# Reshaping a minibinder for an ankyrin repeat protein

The target was an ankyrin repeat domain-containing protein from Enterobacteriaceae.

Target sequence: DATVDGGPPPNVKDKVFHEPIIFQSLKAKNTETLEAMLDRGADDNSTNSLGKTLVFDALDNQAYDHVLLLLDRGADPSIKAKNGWSMSNALADALNGLERGSEQYEKLNEIKEKLIQKGGEWPPAPVK

Starting binder, the first template: PITEEDVEEIIEEAKEIIAENPNDPEIREEVVEIVEELMEEVIDQYTDDPKDRAYYEPLVDNIVIKLRLIRPGEVGDVLDRAKRLMFHIINN

Modelled complex:
Amino acid sequence: DATVDGGPPPNVKDKVFHEPIIFQSLKAKNTETLEAMLDRGADDNSTNSLGKTLVFDALDNQAYDHVLLLLDRGADPSIKAKNGWSMSNALADALNGLERGSEQYEKLNEIKEKLIQKGGEWPPAPVK
Amino acid sequence: PITEEDVEEIIEEAKEIIAENPNDPEIREEVVEIVEELMEEVIDQYTDDPKDRAYYEPLVDNIVIKLRLIRPGEVGDVLDRAKRLMFHIINN
């Protein structure tokens, strides 16, 4: 069982930013640490100090497999960050900058399709 | 030693440089390297305990990743995050 360790509960917050330590799992190459923490009851809709949910922050980290896992696990793609951006805004911006047919473009389109399936707004409303 | 005022000045200059050069990857990487070095130097000057160093390093890593990857318009927010980490280290 990959989820069994003696580490702190996944909802423990760090001392500096007061953010759930699960946000630190997004730098890992694979999703195993994140999945283990979710299995232990981590709150997948909590936000970091920028107001970004875990799934939004995963997109910022270009951790695309993490994004897909979180969406599959029911993360809410519609929650806006403090600057008013949603994942849909960030995703549309990233897609506009990419060559069609590139590996990254295709991956972001996969994320877009899943985001829409999970209730995300598309196309995104403009941000003021 | 590096003071809060020193940190504030460097971070504000970094914000101005990025704002004036939002799409220049070489300038972005130079700013990232300067800010990373600043965070590491603050850690070196203000922490002796390896446990505290080990606590701060993942937070530094997360900031550096974001500084490299985030949209130009959000770089200032991540620079403020770097400042908060350094202020925390200096004061604790």
């Amino acid at each position: 069982d990959a989820t069994v360790d003696g580490g702190p509960p996944p909802n423990v917050k760090d001392k500096v930013f007061h953010e759930p330590i699960i946000f630190q799992s997004l730098k890992a190459k694979n999703t195993e640490t994140l999945e283990a923490m979710l299995d232990r009851g981590a709150d997948d809709n909590s936000t970091n100090s920028l107001g970004k949910t875990l799934v939004f922050d995963a997109l910022d980290n270009q951790a695309y497999d993490h994004v897909l896992l979180l969406l599959d696990r029911g993360a809410d793609p519609s929650i806006k960050a403090k600057n008013g951006w949603s994942m849909s805004n960030a995703l549309a911006d990233a897609l506009n900058g990419l060559e069609r047919g590139s590996e990254q473009y295709e991956k972001l389109n996969e994320i877009k399709e899943k985001l829409i399936q999970k209730g995300g707004e598309w196309p995104p409303a403009p941000v003021k | 030693p590096i003071t809060e005022e020193d940190v504030e000045e460097i971070i504000e200059e970094a914000k101005e440089i990025i704002a004036e050069n939002p799409n220049d990857p070489e300038i972005r990487e130079e700013v990232v390297e300067i800010v990373e070095e600043l965070m590491e130097e603050v850690i070196d000057q203000y922490t002796d305990d390896p446990k505290d160093r080990a606590y701060y390093e993942p937070l530094v890593d997360n900031i550096v990743i974001k500084l490299r990857l985030i949209r130009p318009g959000e770089v200032g927010d991540v620079l403020d995050r770097a400042k908060r980490l350094m202020f925390h280290i200096i004061n604790n």

All structures and outcomes here came from prediction, not from laboratory measurement.

## Round 1

K66M + R71P + R81Y + N92Q came out far behind in the prediction. In the template, K66 formed a salt bridge with target D57, R81 formed another with target E19, and R71 lay against target W85, while N92 had no regular partner. The variant could not be placed reliably. Losing the charge pairs was a plausible cause, but no single swap could be blamed.

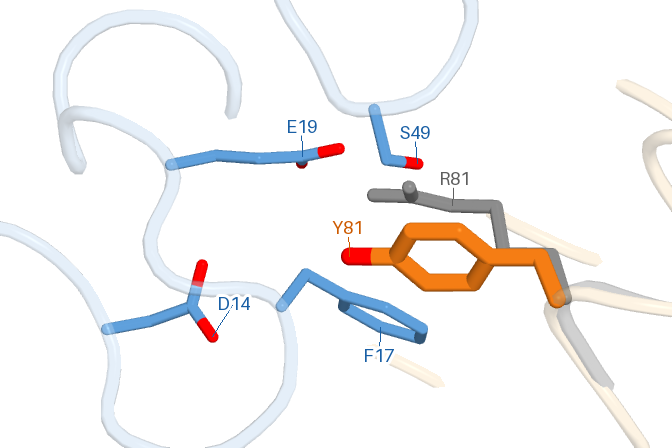
R81Y laid onto the earlier pose, with the old side chain gray, the new one orange, and target D14, F17, E19 and S49 blue. These views use one predicted model apiece and draw its polar contacts as dashes; some don't hold up in repeat predictions, and the text doesn't count them.

## Round 2

K83Q left computed binding essentially unchanged, and the template stayed. Neither side chain at this helix 4 position kept contact with the target.

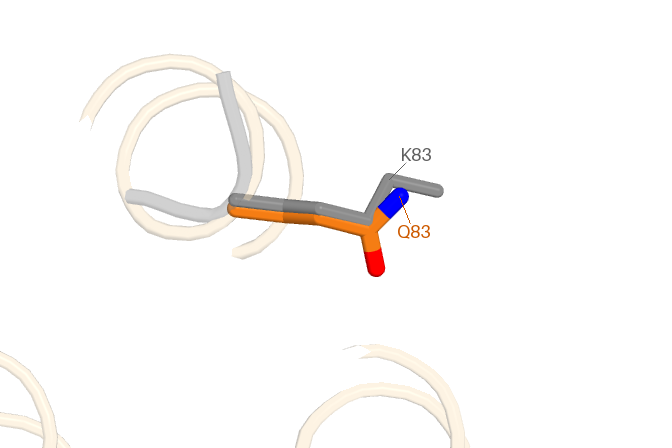
K83Q, with no target residue near enough to draw.

## Round 3

With E74N + R84H, computed binding fell sharply. On binder helix 4, E74 had paired with target K52 and hydrogen-bonded to target N83, while R84 rested on target F17. Asparagine is shorter than glutamate and uncharged, so it could not preserve the salt bridge. No dependable pose emerged.

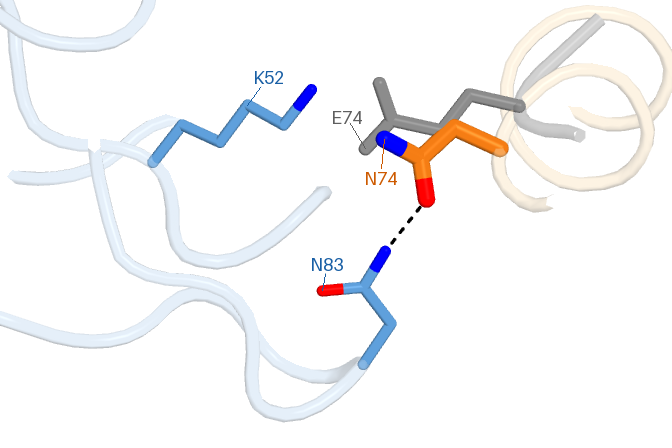
E74N beside target K52 and N83.

## Round 4

L59Y + E74K made a much poorer predicted binder, again without a trustworthy pose. L59, on binder helix 3, had fitted against target V16 and F17. Tyrosine may have crowded that hydrophobic patch, and lysine at 74 may have repelled target K52.

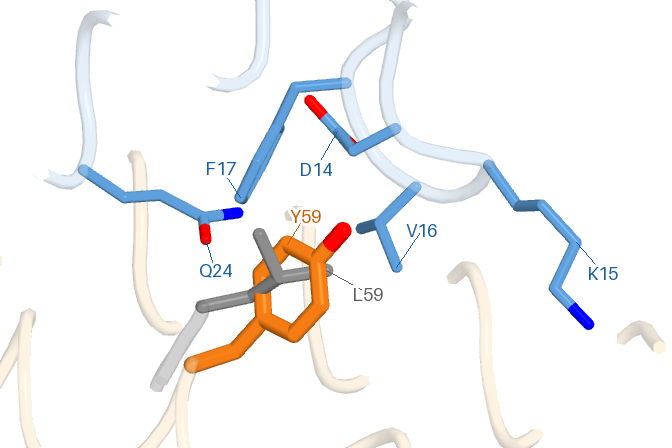
L59Y near target V16, F17 and Q24.

## Round 5

E74Q + D77S + R81Q + L85V brought a large predicted loss. These helix 4 swaps removed the charges facing target K52 and E19 and shortened the side chains touching target L50 and V16. The variant's position was too uncertain to assign new contacts.

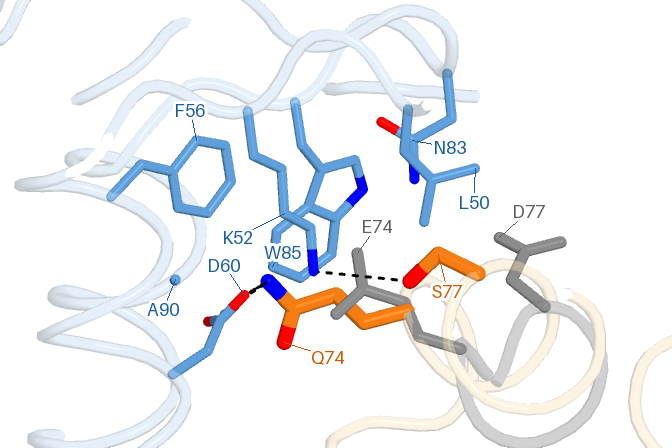
E74Q and D77S near target L50, K52, D60 and N83.

## Round 6

R71W alone sent computed binding far down and left the pose unresolved. The binder's loop arginine had lain against target W85. A flexible, positive side chain can pair well with an aromatic ring, and rigid, bulky tryptophan may not have fitted the same space.

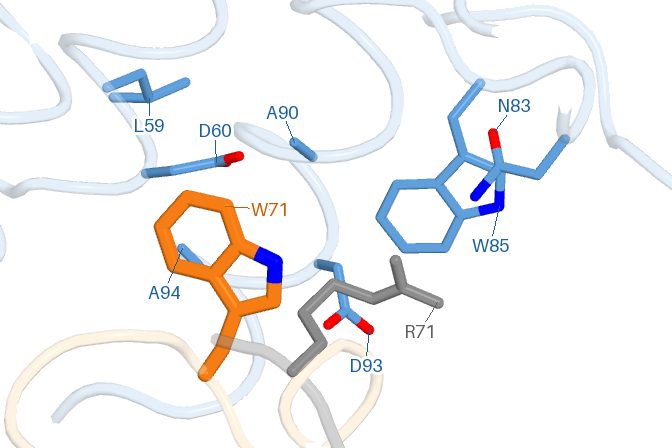
R71W near target D60, N83, W85 and D93.

## Round 7

Y55Q + L59V came out behind in the prediction. On binder helix 3, Q55 still touched and hydrogen-bonded to target K15, whose backbone the tyrosine had bound. The shorter V59 kept target F17 but lost V16. Binder Y56 picked up target V16 and binder P58 met target Q24, apparently without making up the difference.

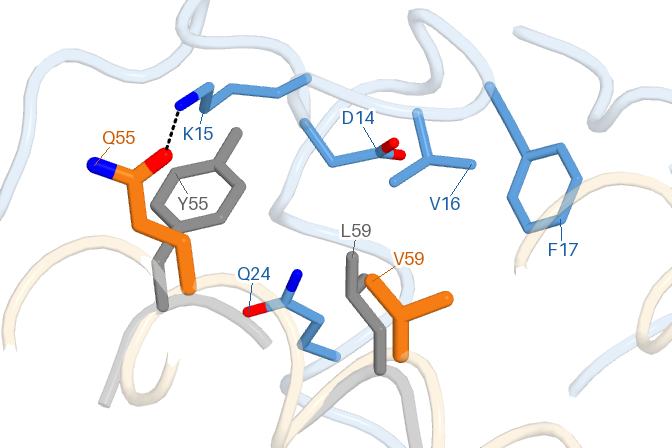
L59V and Y55Q beside target K15, V16, F17 and Q24.

## Round 8

L69P + I70M + D77E + R81S produced a much poorer predicted binder. Binder position 69 lost target N61 and Q62, and position 70 lost target D60. Binder E77 still reached target L50, but S81 retained only target F17, giving up the polar links to E19 and S49. Proline may also have distorted the end of helix 3.

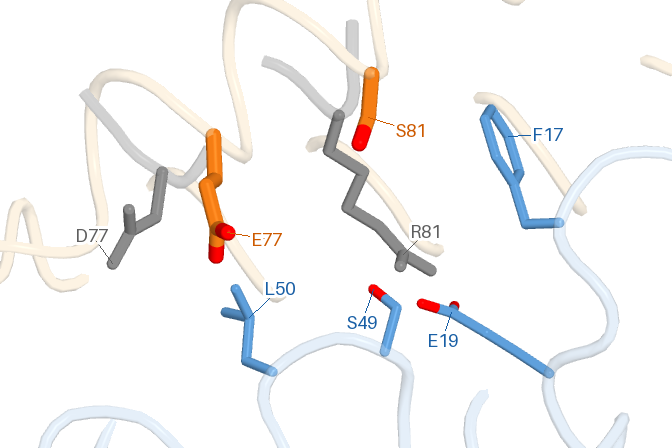
R81S and D77E with target F17, E19, S49 and L50.

## Round 9

Computed binding went down with L59V + L69G. Binder V59 again reached target F17 but not V16, and glycine offered nothing to replace leucine against target N61 and Q62. The hydrogen bond to target N61 passed from binder K66 to N62. Thinner packing along helix 3 was a likely explanation.

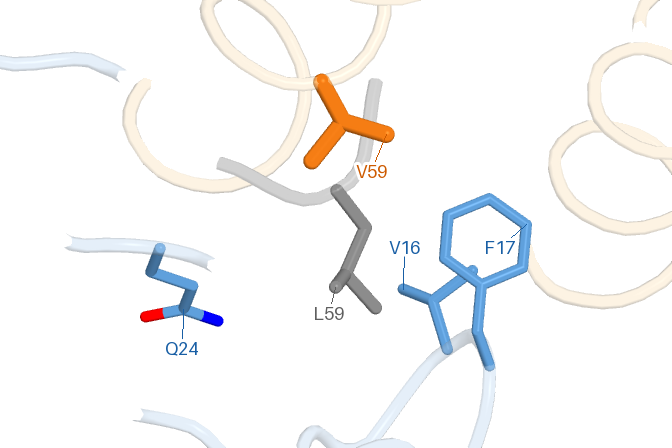
L59V with target V16, F17 and Q24.

## Round 10

I63L + I65T + K66F + R71Y fell far behind in the prediction, yielding no reliable complex. Binder I63 had only grazed target F17, whereas I65, K66 and R71 had engaged target K27, D57 and W85, respectively. As in round 1, the positive charges at 66 and 71 vanished together, so their effects could not be separated.

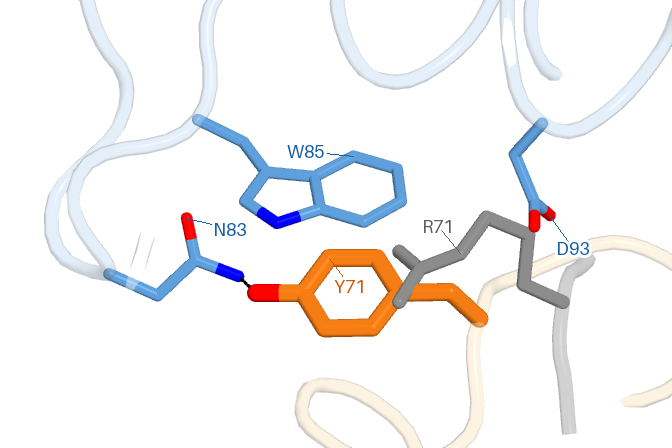
R71Y near target N83, W85 and D93.

## Round 11

L59D + I70M + E74D + R84Q caused a large predicted loss. Binder D59 gained a salt bridge to target K27, though it put a charge beside target F17. Binder D74 kept its hydrogen bond to target N83 but lost the bridge to K52, suggesting that reach mattered as well as charge. Binder M70 and Q84 preserved the earlier packing, while Y55 let go of target K15.

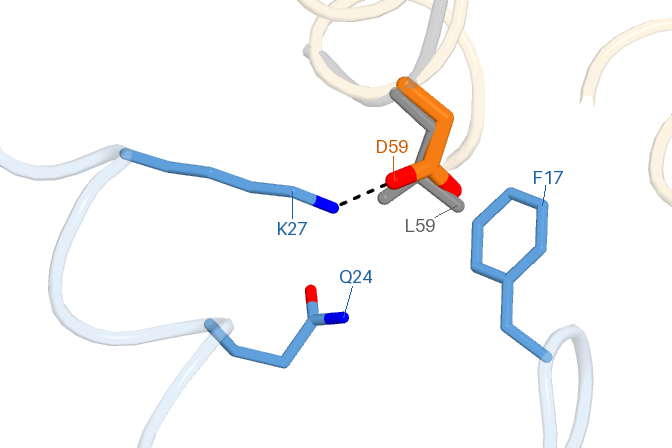
L59D near target F17, Q24 and K27, with the old binder laid onto the new pose.

## Round 12

R71M + R81L was a poorer predicted binder. Binder M71 touched target W85 and D93, and L81 touched target F17 and L50. However, position 81 no longer made polar bonds to target E19 and S49, and binder K66 lost its hydrogen bond to target N61. The added packing seemingly did not repay those losses.

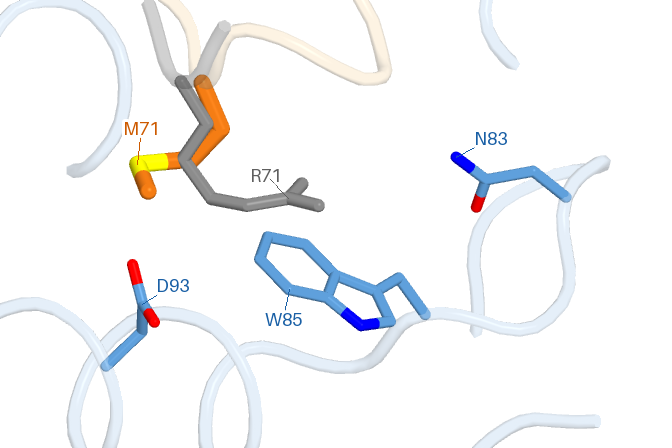
R71M beside target N83, W85 and D93.

## Round 13

Y55E + N62H + R81Y + H88Q lowered computed binding steeply. Binder Y55, H88 and R81 had covered the target loop at K15, V16 and F17, while binder N62 only brushed target F23 and N61. Disturbing so much of the loop's cover may have been costly, but no dependable pose was available to show it.

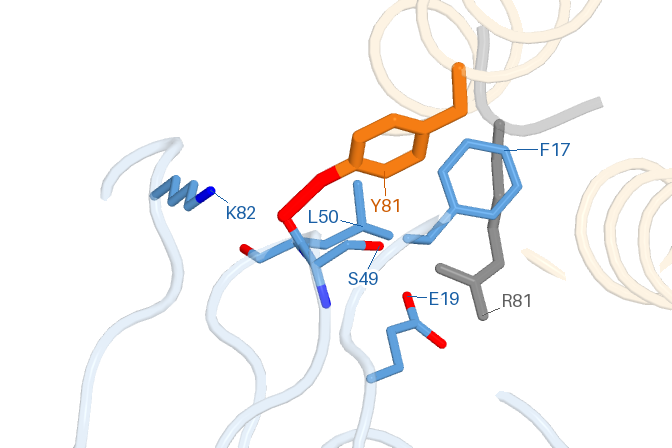
R81Y near target F17, E19, S49 and L50.

## Round 14

I70M on its own came out ahead in the prediction and became the template. The binder's loop isoleucine had touched target D60, whereas methionine had no lasting partner. Binder P58 now met target K27, binder K66 met target L50, and binder L69 moved from target N61 and Q62 to D60. These shifts did not clearly explain the gain. The result did suggest that the accompanying swaps drove the losses in rounds 8 and 11.

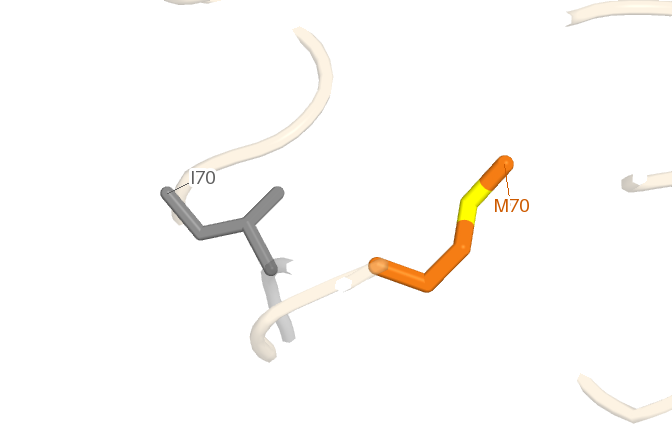
I70M, with the old binder laid onto the new pose and no target residue near enough to draw.

## Round 15

E74Q put the variant far behind the new template in the prediction. Binder E74 had touched target L50 and bridged to K52, whereas glutamine merely skimmed target K52 and W85. Because the two side chains are similar in size, this swap pointed to the negative charge as important, despite the nearby acid of target D60.

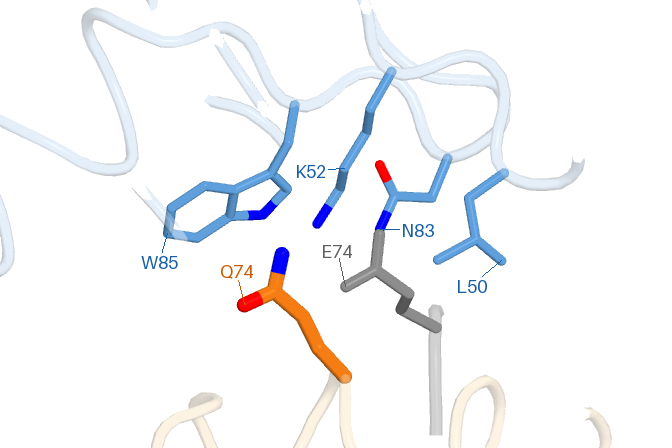
E74Q with target L50, K52, N83 and W85.

## Round 16

N62L + R81Y gave a predicted gain, and both swaps joined the template. Binder N62 had touched target N61, and leucine extended that contact to target L26 and K27. Binder Y81 kept arginine's packing against target F17 and L50, lost the hydrogen bond to S49, and traded the E19 salt bridge for packing and a hydrogen bond.

Tyrosine thus offered a polar tip that leucine had lacked in round 12. Still, R81Y had also appeared in the losing combinations of rounds 1 and 13, and neither swap was tested alone, so the credit belonged to the pair.

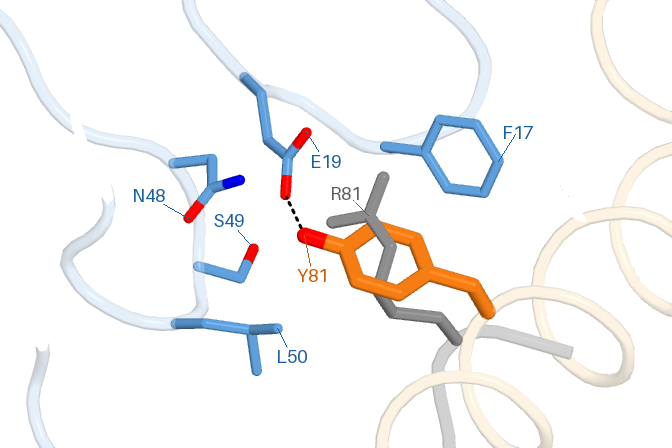
R81Y with target F17, E19, N48, S49 and L50.

## Round 17

E57L made no appreciable difference to computed binding and was not kept. This helix 3 position held no regular target contact with either side chain.

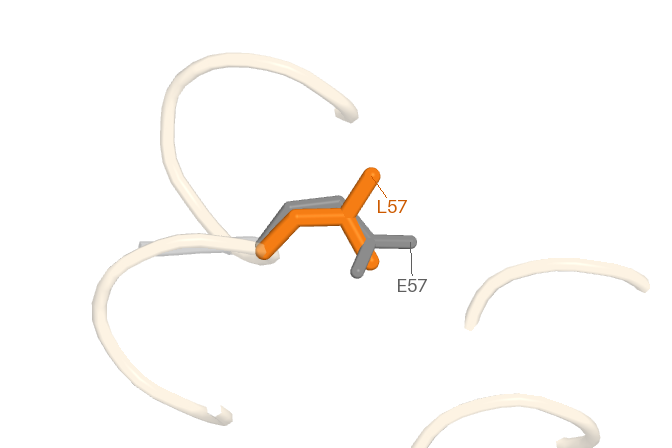
E57L, with no target residue within drawing range.

## Round 18

Computed binding went up with K51D + L59N + D61N + G73E, which became the template. Of these binder positions, only 59 consistently touched the target. Leucine had rested on target F17 and K27, whereas asparagine kept F17 and hydrogen-bonded to target Q24. Elsewhere, binder D52 gained a salt bridge to target K15, binder Y56 met target V16, and binder Y81 bonded to the backbone of target S49. The other swaps may have acted indirectly, so L59N could not be singled out.

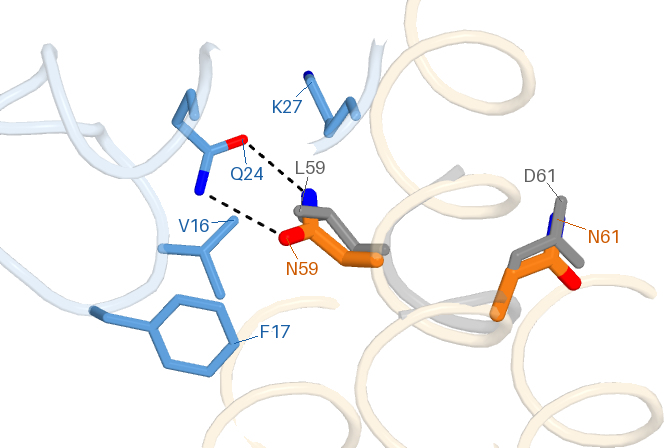
L59N and D61N with target V16, F17, Q24 and K27.

## The final design and what the target wants

The best design came from round 18 and stood far ahead of the start in the prediction. It carried K51D + L59N + D61N + N62L + I70M + G73E + R81Y.

Final sequence: PITEEDVEEIIEEAKEIIAENPNDPEIREEVVEIVEELMEEVIDQYTDDPDDRAYYEPNVNLIVIKLRLMRPEEVGDVLDYAKRLMFHIINN

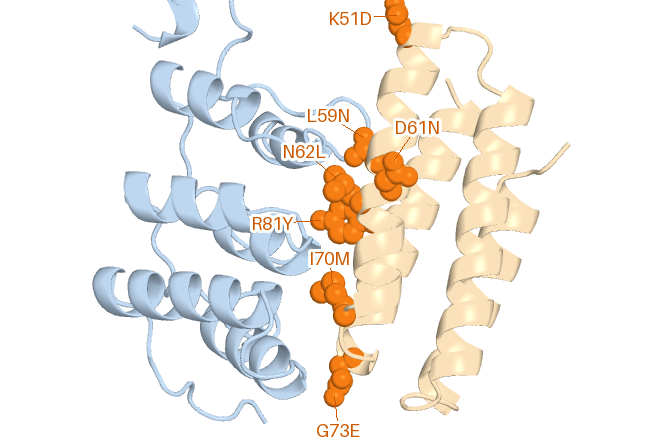
The final complex, with the target pale blue, the binder pale orange and the changed side chains as orange spheres.

The predictions favored an interface carried by binder helices 3 and 4 and their connecting loop. Single swaps gave the firmest preferences: glutamate at 74 facing target K52, arginine over tryptophan at 71 against target W85, and methionine over isoleucine at 70.

Combined swaps more tentatively favored leucine at 62 against target L26, K27 and N61, together with tyrosine at 81 against target F17, E19 and L50. Asparagine at 59 offered a similar mix of packing and hydrogen bonding. The best design also retained lysine at 66 for target D57 and leucine at 69 for target Q62, while binder Y55, Y56, R84, L85 and H88 covered the target loop from K15 to F17.

The predictions argued against neutralizing position 74 and, less directly, against shortening it or reversing its charge. They also disfavored designs with aromatic residues at 71, hydrophobic replacements at 66, proline or glycine at 69, or valine, tyrosine or aspartate at 59.